Tuning a helical minibinder against a Photobacterium DUF1845 protein

The surface that the binder covers on its target, a DUF1845 domain-containing protein from Photobacterium, is formed mostly by two helical stretches. One presents valine, alanine and phenylalanine beside lysines, while the other, near the end of the chain, presents isoleucine among asparagine, glutamine and glutamate. A 69-residue minibinder lies against this mixed surface. All structures and binding outcomes here are predictions, with no affinity measurements behind them.

The target sequence, which may be one domain of the protein, is: MIKKTHIINEIILHNKRLTTIWQHDYFKSKAIKHIDGLFVFNNIFSVYAYSTRKETSVTVAFARKASEKISNELAELRLFVRAKSQELNTLTDDIELLPFTPSNPQTVAFDREKLTPPNAALVKVFVAIDNYIVELNKARFNGDISPNECEAYRNHAFKQLNIKLNDIHKICINFHQIRKEQLQ

The starting binder sequence is: SSNLTPEEKEAIKEFLYKLLQKIKDKGYATKEDIKKVKKFSKIIIDAFDLSYSEYMKIFNEVIDELLAE

Here is the predicted structure of the unmutated complex.
């Protein structure tokens, strides 16, 4: 039997800033840190786990609403990245004068046992943004877009990612406030 | 909001009832108690997409239930 064990719990990213957004201490630097993708990943799991409980309580009712809002935020972000990849595709052609090899691979990990549907959606958003950044770099390398355009498109994608991570983080904080109050 | 199910409304009311009953059982409300009630009111409004008037109807139902004891 042939199995690819690292595919189960790992993805490869090709941009240091994107890797840092996933895990702030990946490069062991002291960055100013509001949230990272790994923190959001763990909170999405916690909210989702409560949302599937059958008991009647404000914690479960809130978790269901919170999980729905989280899924909607991730779906919006995935649609945004897909639209940006399609937009880039209209600016490029099939003429590849210079060979391009993606660089700077970083392997990031996540707990497969926490891979609920919204958790998978978060990981897929990071993969989609990484693919978009690789496509941007290839387009710049082949002269289809300028260095300034490449930087602007990349920064726009990172801005949208950070906005959505912050929005999801707020939802998770509010859920934990409700849960903690109910335990008292 | 029109999207609030009966089950969601009842869960909100039970949460508010417990929160407010803790204050009633103390016999007085501190500045921090008022801040806590305002904080959770905002959290509930945001989570369930309620208007202020929809929320206040629910909140006043809980107050009425507490006063009926």
């Amino acid at each position: 039997m042939i199995k690819k064990t690292h595919i189960i719990n790992e993805i490869i990213l090709h941009n240091k800033r994107l890797t840092t957004i996933w895990q702030h201490d990946y490069f062991k630097s002291k960055a100013i840190k509001h949230i990272d993708g790994l923190f959001v990943f763990n909170n999405i799991f916690s909210v989702y786990a409560y949302s599937t409980r059958k008991e009647t309580s404000v914690t479960v009712a809130f978790a269901r609403k919170a999980s729905e809002k989280i899924s909607n935020e991730l779906a919006e972000l995935r649609l945004f990245v897909r639209a940006k990849s399609q937009e880039l595709n209209t600016l490029t052609d099939d003429i590849e004068l210079l060979p391009f090899t993606p660089s700077n691979p970083q392997t990031v990990a996540f707990d497969r046992e926490k891979l609920t549907p919204p958790n998978a959606a978060l990981v897929k958003v990071f993969v989609a943004i990484d693919n978009y950044i690789v496509e941007l770099n290839k387009a710049r390398f082949n002269g289809d877009i300028s260095p300034n355009e490449c930087e602007a498109y990349r920064n726009h994608a990172f801005k949208q990612l950070n906005i959505k991570l912050n929005d999801i983080h707020k939802i998770c904080i509010n859920f934990h406030q409700i849960r903690k109050e109910q335990l008292q | 909001s029109s999207n609030l199910t009966p089950e969601e409304k009842e869960a909100i009311k039970e949460f508010l009832y417990k929160l407010l009953q803790k204050i009633k059982d103390k016999g007085y409300a501190t500045k921090e108690d008022i801040k806590k009630v305002k904080k959770f009111s905002k959290i509930i409004i945001d989570a369930f997409d309620l208007s202020y008037s929809e929320y206040m109807k629910i909140f006043n139902e809980v107050i009425d239930e507490l006063l009926a004891e």

At the outset, the binder's first helix places Ala11 against the target's Val58, and Phe15 against Val58, Ile178 and Glu181. Its second helix lays Phe40 and Ile43 over the target's Ile178, and Ile43, Ala47 and Phe48 against Phe62. Salt bridges join the binder's Glu8 to Lys65, Asp49 to Lys69, and both Lys22 and Lys36 to Glu181. Every mutation is made in the binder, and each design is built on and compared with the running best, initially this starting sequence.

The first design carries S51E, and predicted binding is about the same. Position 51 lies in a binder loop, where neither serine nor glutamate makes a lasting contact with the target. The added charge appears to have no partner, and the mutation is not kept.

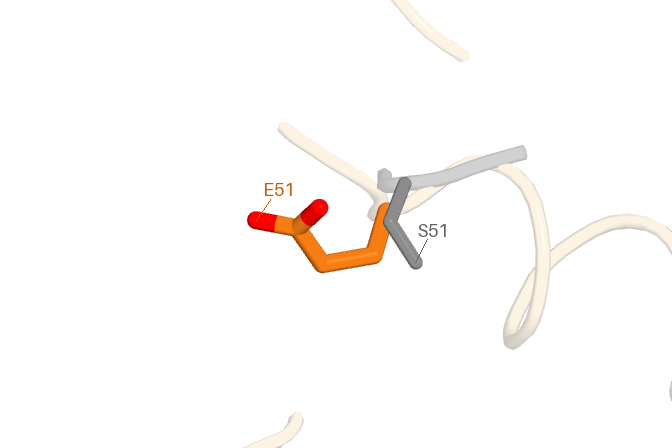
S51E is shown with no target residue near enough to draw; in the close-ups, the old side chain is gray, the new one orange and target residues blue. In every panel, a dashed line is a polar contact in that particular model; the description keeps to bonds found in a majority of the models.

The next design combines E8D and K39R, which leave the complex about as stable in the model. In the first helix, the shorter Asp8 trades the salt bridge with the target's Lys65 for one with Arg64. In the second, Arg39 forms a hydrogen bond to the target's Gln177, which Lys39 only grazed. These exposed polar contacts may be worth little because water competes for the same groups. Neither mutation is retained.

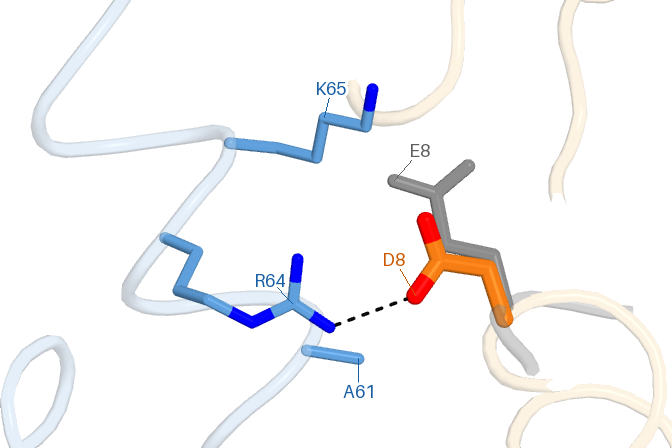
E8D is shown with the target's Ala61, Arg64 and Lys65.

With K39A and F48D, the binder is far less likely to bind, by the model. It no longer settles into a reliable position, so the new contacts cannot be read. Lys39 had only a marginal contact to lose, whereas Phe48, in the second helix, covered the target's Ala61, Phe62 and Lys65. Putting a small, charged aspartate against a largely nonpolar patch is the likelier cause, though the pair does not isolate it. Both are dropped.

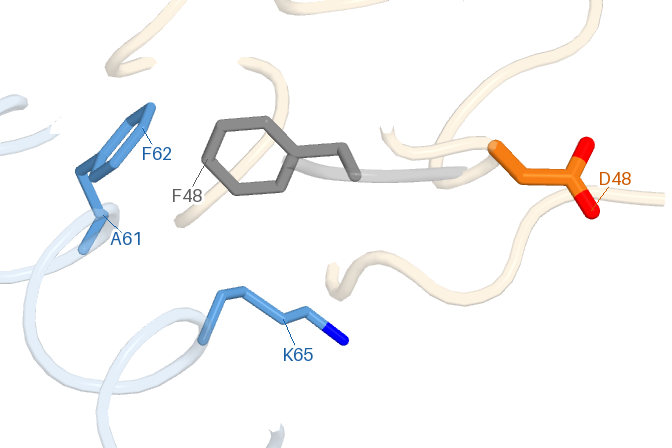
F48D, laid onto the earlier design's pose, is shown with the target's Ala61, Phe62 and Lys65.

The mutation I43L makes no clear difference to predicted binding. Leucine keeps the second helix in contact with the target's Asn174, Gln177 and Ile178 but gives up Phe62, while the binder's Ala11 reaches Ser57 and Phe15 reaches Gln182. This site seems to accept either shape of a medium-sized hydrocarbon side chain. Ile43 stays.

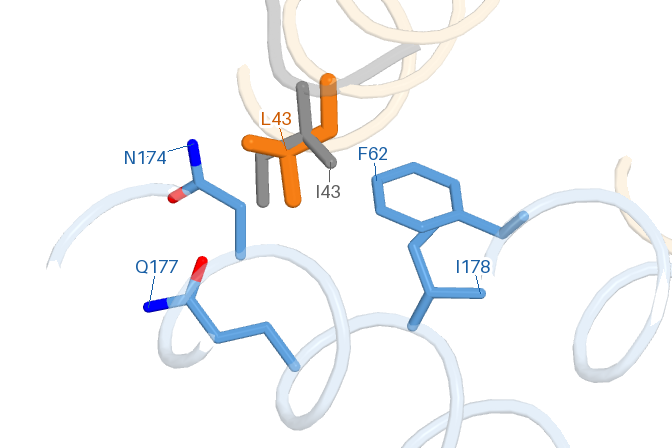
I43L is shown with the target's Phe62, Asn174, Gln177 and Ile178.

Another exchange between these isomers, L20I, leaves the model's verdict essentially unchanged. Position 20 is in the first helix, but neither side chain engages the target consistently, so there is little at the interface for the mutation to alter. Leu20 remains.

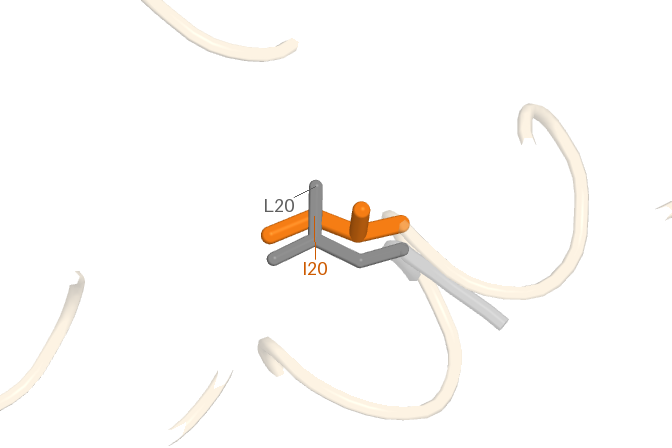
L20I is shown with no target residue within drawing range.

The design with F40I is predicted to bind about as tightly as the running best. Isoleucine still rests against the target's Ile178 and Glu181, though it loses the ring's contact with Gln177. Meanwhile the binder's Ala11 moves from Val58 to Ser57, and Phe15 picks up Gln182. An aromatic ring is apparently dispensable at this second-helix position when another nonpolar group covers Ile178. The mutation is not adopted.

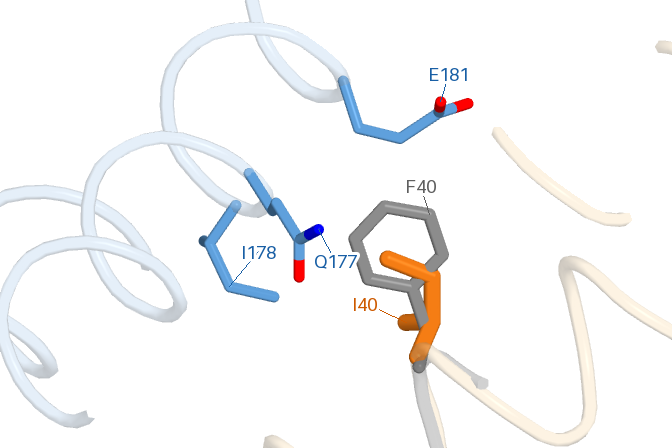
F40I is shown with the target's Gln177, Ile178 and Glu181.

Together, E8Q and F15V are predicted to destabilize the complex greatly. The neutral Gln8 loses the salt bridge to the target's Lys65 and lies against Thr56. Val15 touches Val58 and Gln182 but cannot match the phenylalanine's reach to Ile178 and Glu181. The whole binder shifts, gaining contacts around residues 47 to 49 while Leu19 and Lys22 leave Glu181. A plausible reading is that the large ring holds the first helix in place by spanning both target helices, although the lost charge may contribute. The pair is discarded.

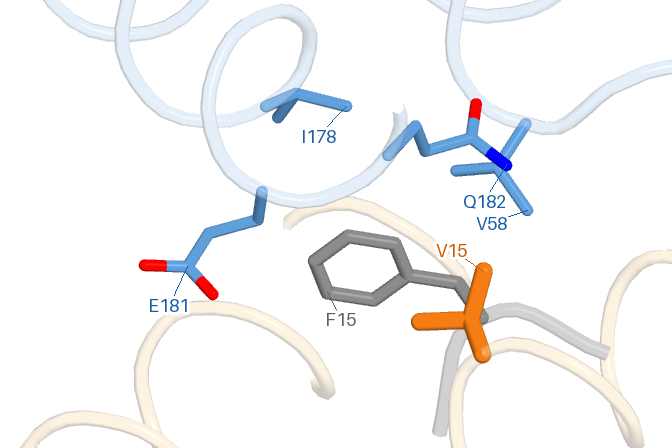
F15V is shown with the target's Val58, Ile178, Glu181 and Gln182.

The following design pairs K36D with K42R in the second helix, and it is predicted to bind more tightly. Asp36 gives up the salt bridge to the target's Glu181, and position 42 has no persistent target contact before or after. The gains come elsewhere: the binder's Glu14 meets Val58, Phe15 meets Gln182 and Ile44 meets Phe62, while Ala11 loosens from Val58, and Ile43 and Ala47 from Phe62. The mutated residues' own contacts do not explain the improvement, which may reflect a subtle reseating of the helices, and neither mutation can be credited alone. Both are carried forward in the new running best.

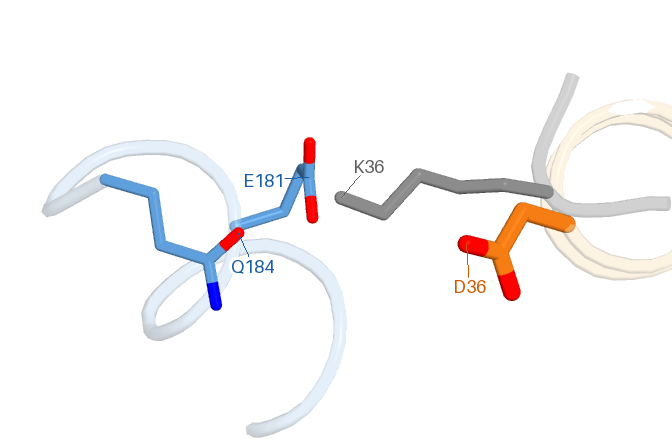
K36D is shown with the target's Glu181 and Gln184.

Adding A11M and F40Q makes binding much less likely, by the model, which finds no dependable arrangement for the complex. Ala11 only skimmed the target's Val58, Ala61 and Phe62, and methionine may be too long for that gap. Phe40 covered Gln177, Ile178 and Glu181, and glutamine, unlike the tolerated isoleucine, would put a polar amide over Ile178. Either could be responsible, and neither is kept.

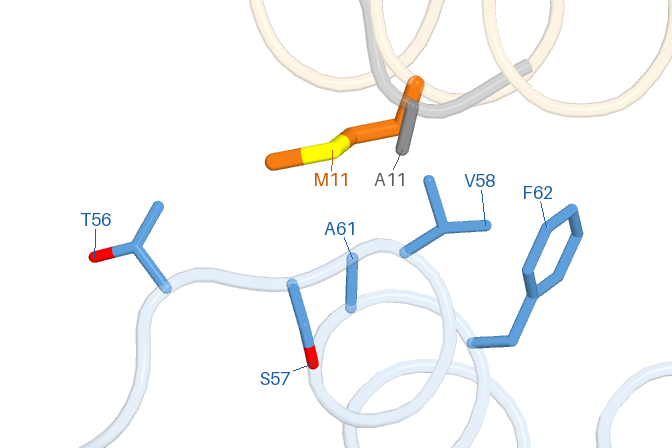
A11M is shown with the target's Thr56, Ser57, Val58, Ala61 and Phe62.

The combination of K22G and F48V is predicted to weaken binding sharply. Glycine removes the binder's remaining salt bridge to the target's Glu181 and generally makes a helix less stable. Val48 only brushes Phe62 and Lys65, which the ring had covered. The binder's Ala47 and Lys18 find new contacts, but Phe40 comes away from Gln177 and Ile178, and Ile44 from Phe62. As with F48D, the result suggests that position 48 needs nonpolar bulk, though a second mutation again clouds the inference. Both are set aside.

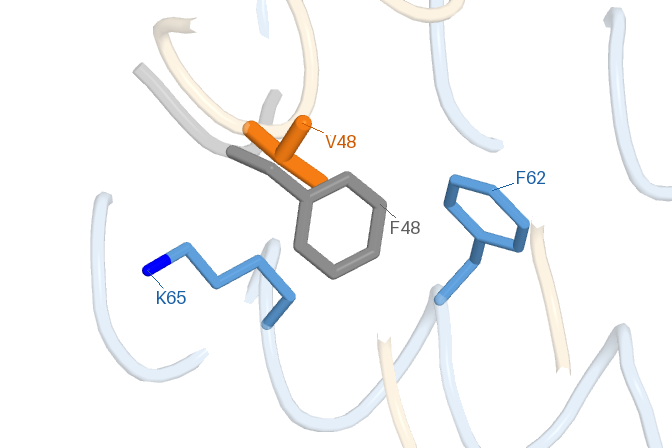
F48V is shown with the target's Phe62 and Lys65.

A design bearing L19Y and D49E is also expected to bind far more weakly. Tyr19, in the first helix, lies against the target's Glu181 as leucine did. In the loop, Glu49 keeps its charge but loses the salt bridge to Lys69, and several nonpolar contacts slip back to their starting pattern. The longer acid may be poorly placed, or the tyrosine may crowd its neighbours, but the contacts do not settle why the drop is so large. The running best is unchanged.

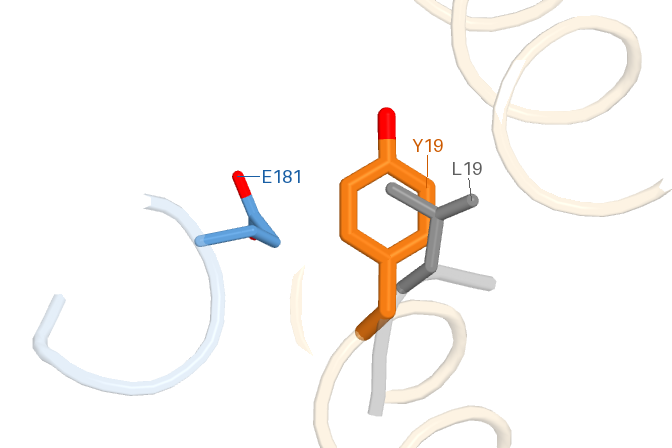
L19Y is shown with the target's Glu181.

On its own, I43T is predicted to destabilize the complex. Threonine still touches the target's Asn174 and Ile178 and even forms a hydrogen bond to Gln177, while the binder's Lys18 loses its hydrogen bond to the backbone of Gln182. Since leucine was tolerated here in the starting design, the position probably depends on nonpolar surface that a new hydrogen bond cannot replace. Isoleucine is retained.

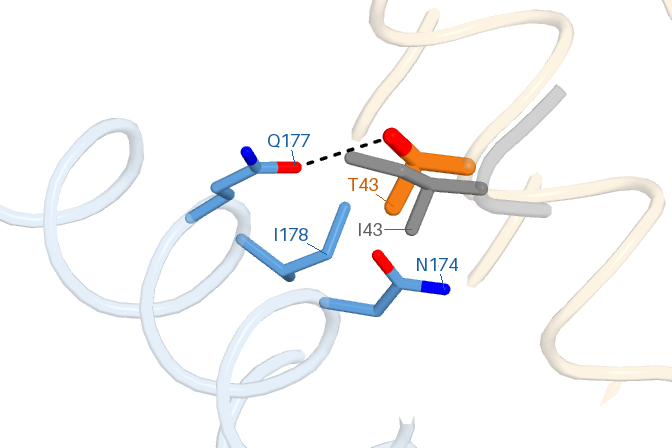
I43T is shown with the target's Asn174, Gln177 and Ile178.

Two mutations in the first helix, A11V and K22L, leave the binder much less likely to bind in the model. Val11 presses against the target's Thr56, Ser57 and Val58, while Leu22 has no charge to pair with Glu181. Some contacts appear, including a salt bridge from the binder's Glu8 to Lys65, but Glu14 leaves Val58, Phe15 leaves Gln182 and Ile44 leaves Phe62. Extra bulk at position 11 may push the helix aside, or the lost salt bridge to Glu181 may matter more. Neither mutation is taken forward.

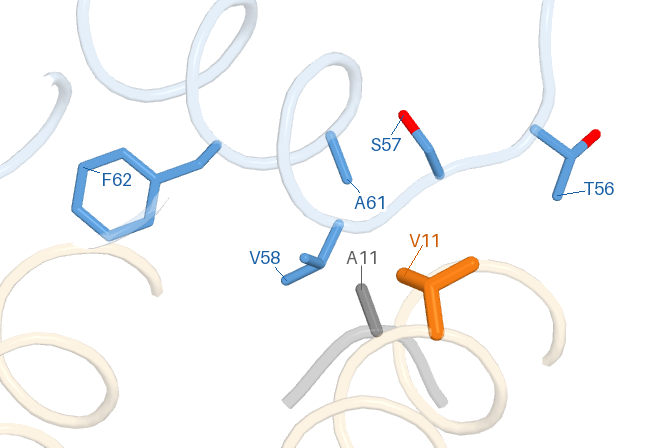
A11V is shown with the target's Thr56, Ser57, Val58, Ala61 and Phe62.

Introducing D46P brings a large predicted loss of stability to the complex. The backbone of Asp46 formed a hydrogen bond with the target's Lys69, whereas Pro46 holds no regular contact. Proline lacks the amide hydrogen that a helix relies on, so it probably distorts the end of the second helix, just before Phe48 and Asp49. The binder's Ile44 and Glu14 also lose their target contacts, and gains at Glu8 and Ala11 do not compensate. Asp46 stays.

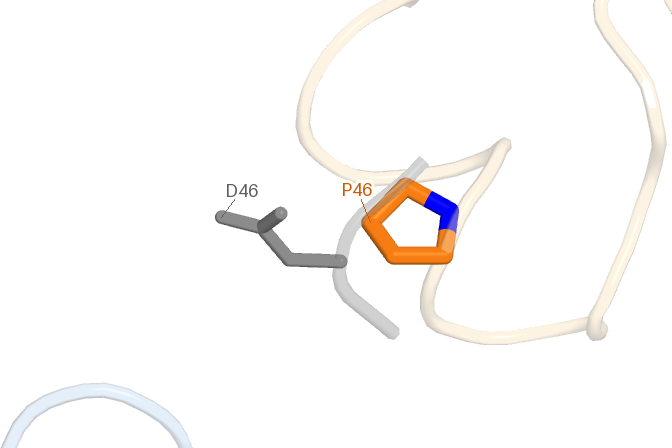
D46P is shown with no target residue close enough to appear.

One position along, A47M is predicted to stabilize the complex. Ala47 made only glancing contact with the target's Lys65 and Lys69. Methionine extends from the second helix to Phe62, Asn174 and Phe175, touching both target helices. Its flexible, nonpolar side chain suits aromatic neighbours and likely fills space that alanine left empty. The mutation joins the running best.

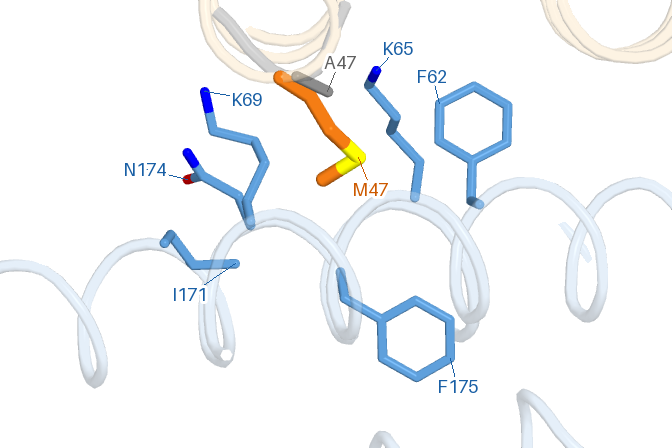
A47M is shown with the target's Phe62, Lys65, Lys69, Ile171, Asn174 and Phe175.

The best design overall therefore carries K36D, K42R and A47M. It is predicted to bind far more tightly than the starting binder, and its interface is modelled with confidence, although the binder's Glu8 sits near the like-charged Glu68 of the target.

The final sequence is: SSNLTPEEKEAIKEFLYKLLQKIKDKGYATKEDIKDVKKFSRIIIDMFDLSYSEYMKIFNEVIDELLAE

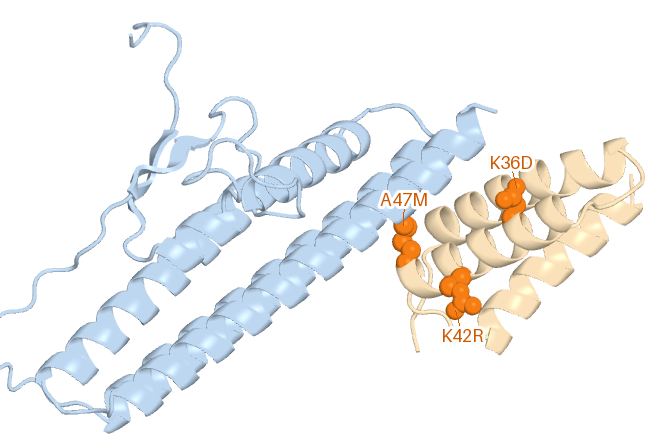
The whole final complex is shown with the target in pale blue, the binder in pale orange and the side chains that differ from the start as orange spheres.

Against this target, the predictions favor nonpolar side chains that cover Val58, Phe62, Phe175 and Ile178. The clearest evidence is for a long one at binder position 47, reaching the two phenylalanines, and for isoleucine or leucine at 43. Position 40 accepts phenylalanine or isoleucine, and Ile44 adds cover for Phe62. Paired mutations suggest keeping large rings at 15 and 48, alanine at 11 and leucine at 19.

Around that core, the predictions favor keeping Lys22 opposite the target's Glu181 and Asp49 opposite Lys69, and adopting Asp36 with Arg42, although none of these is tested alone. They disfavor proline at 46, smaller or more polar side chains at 15, 43 and 48, and reliance on a new hydrogen bond to make up for lost nonpolar contact.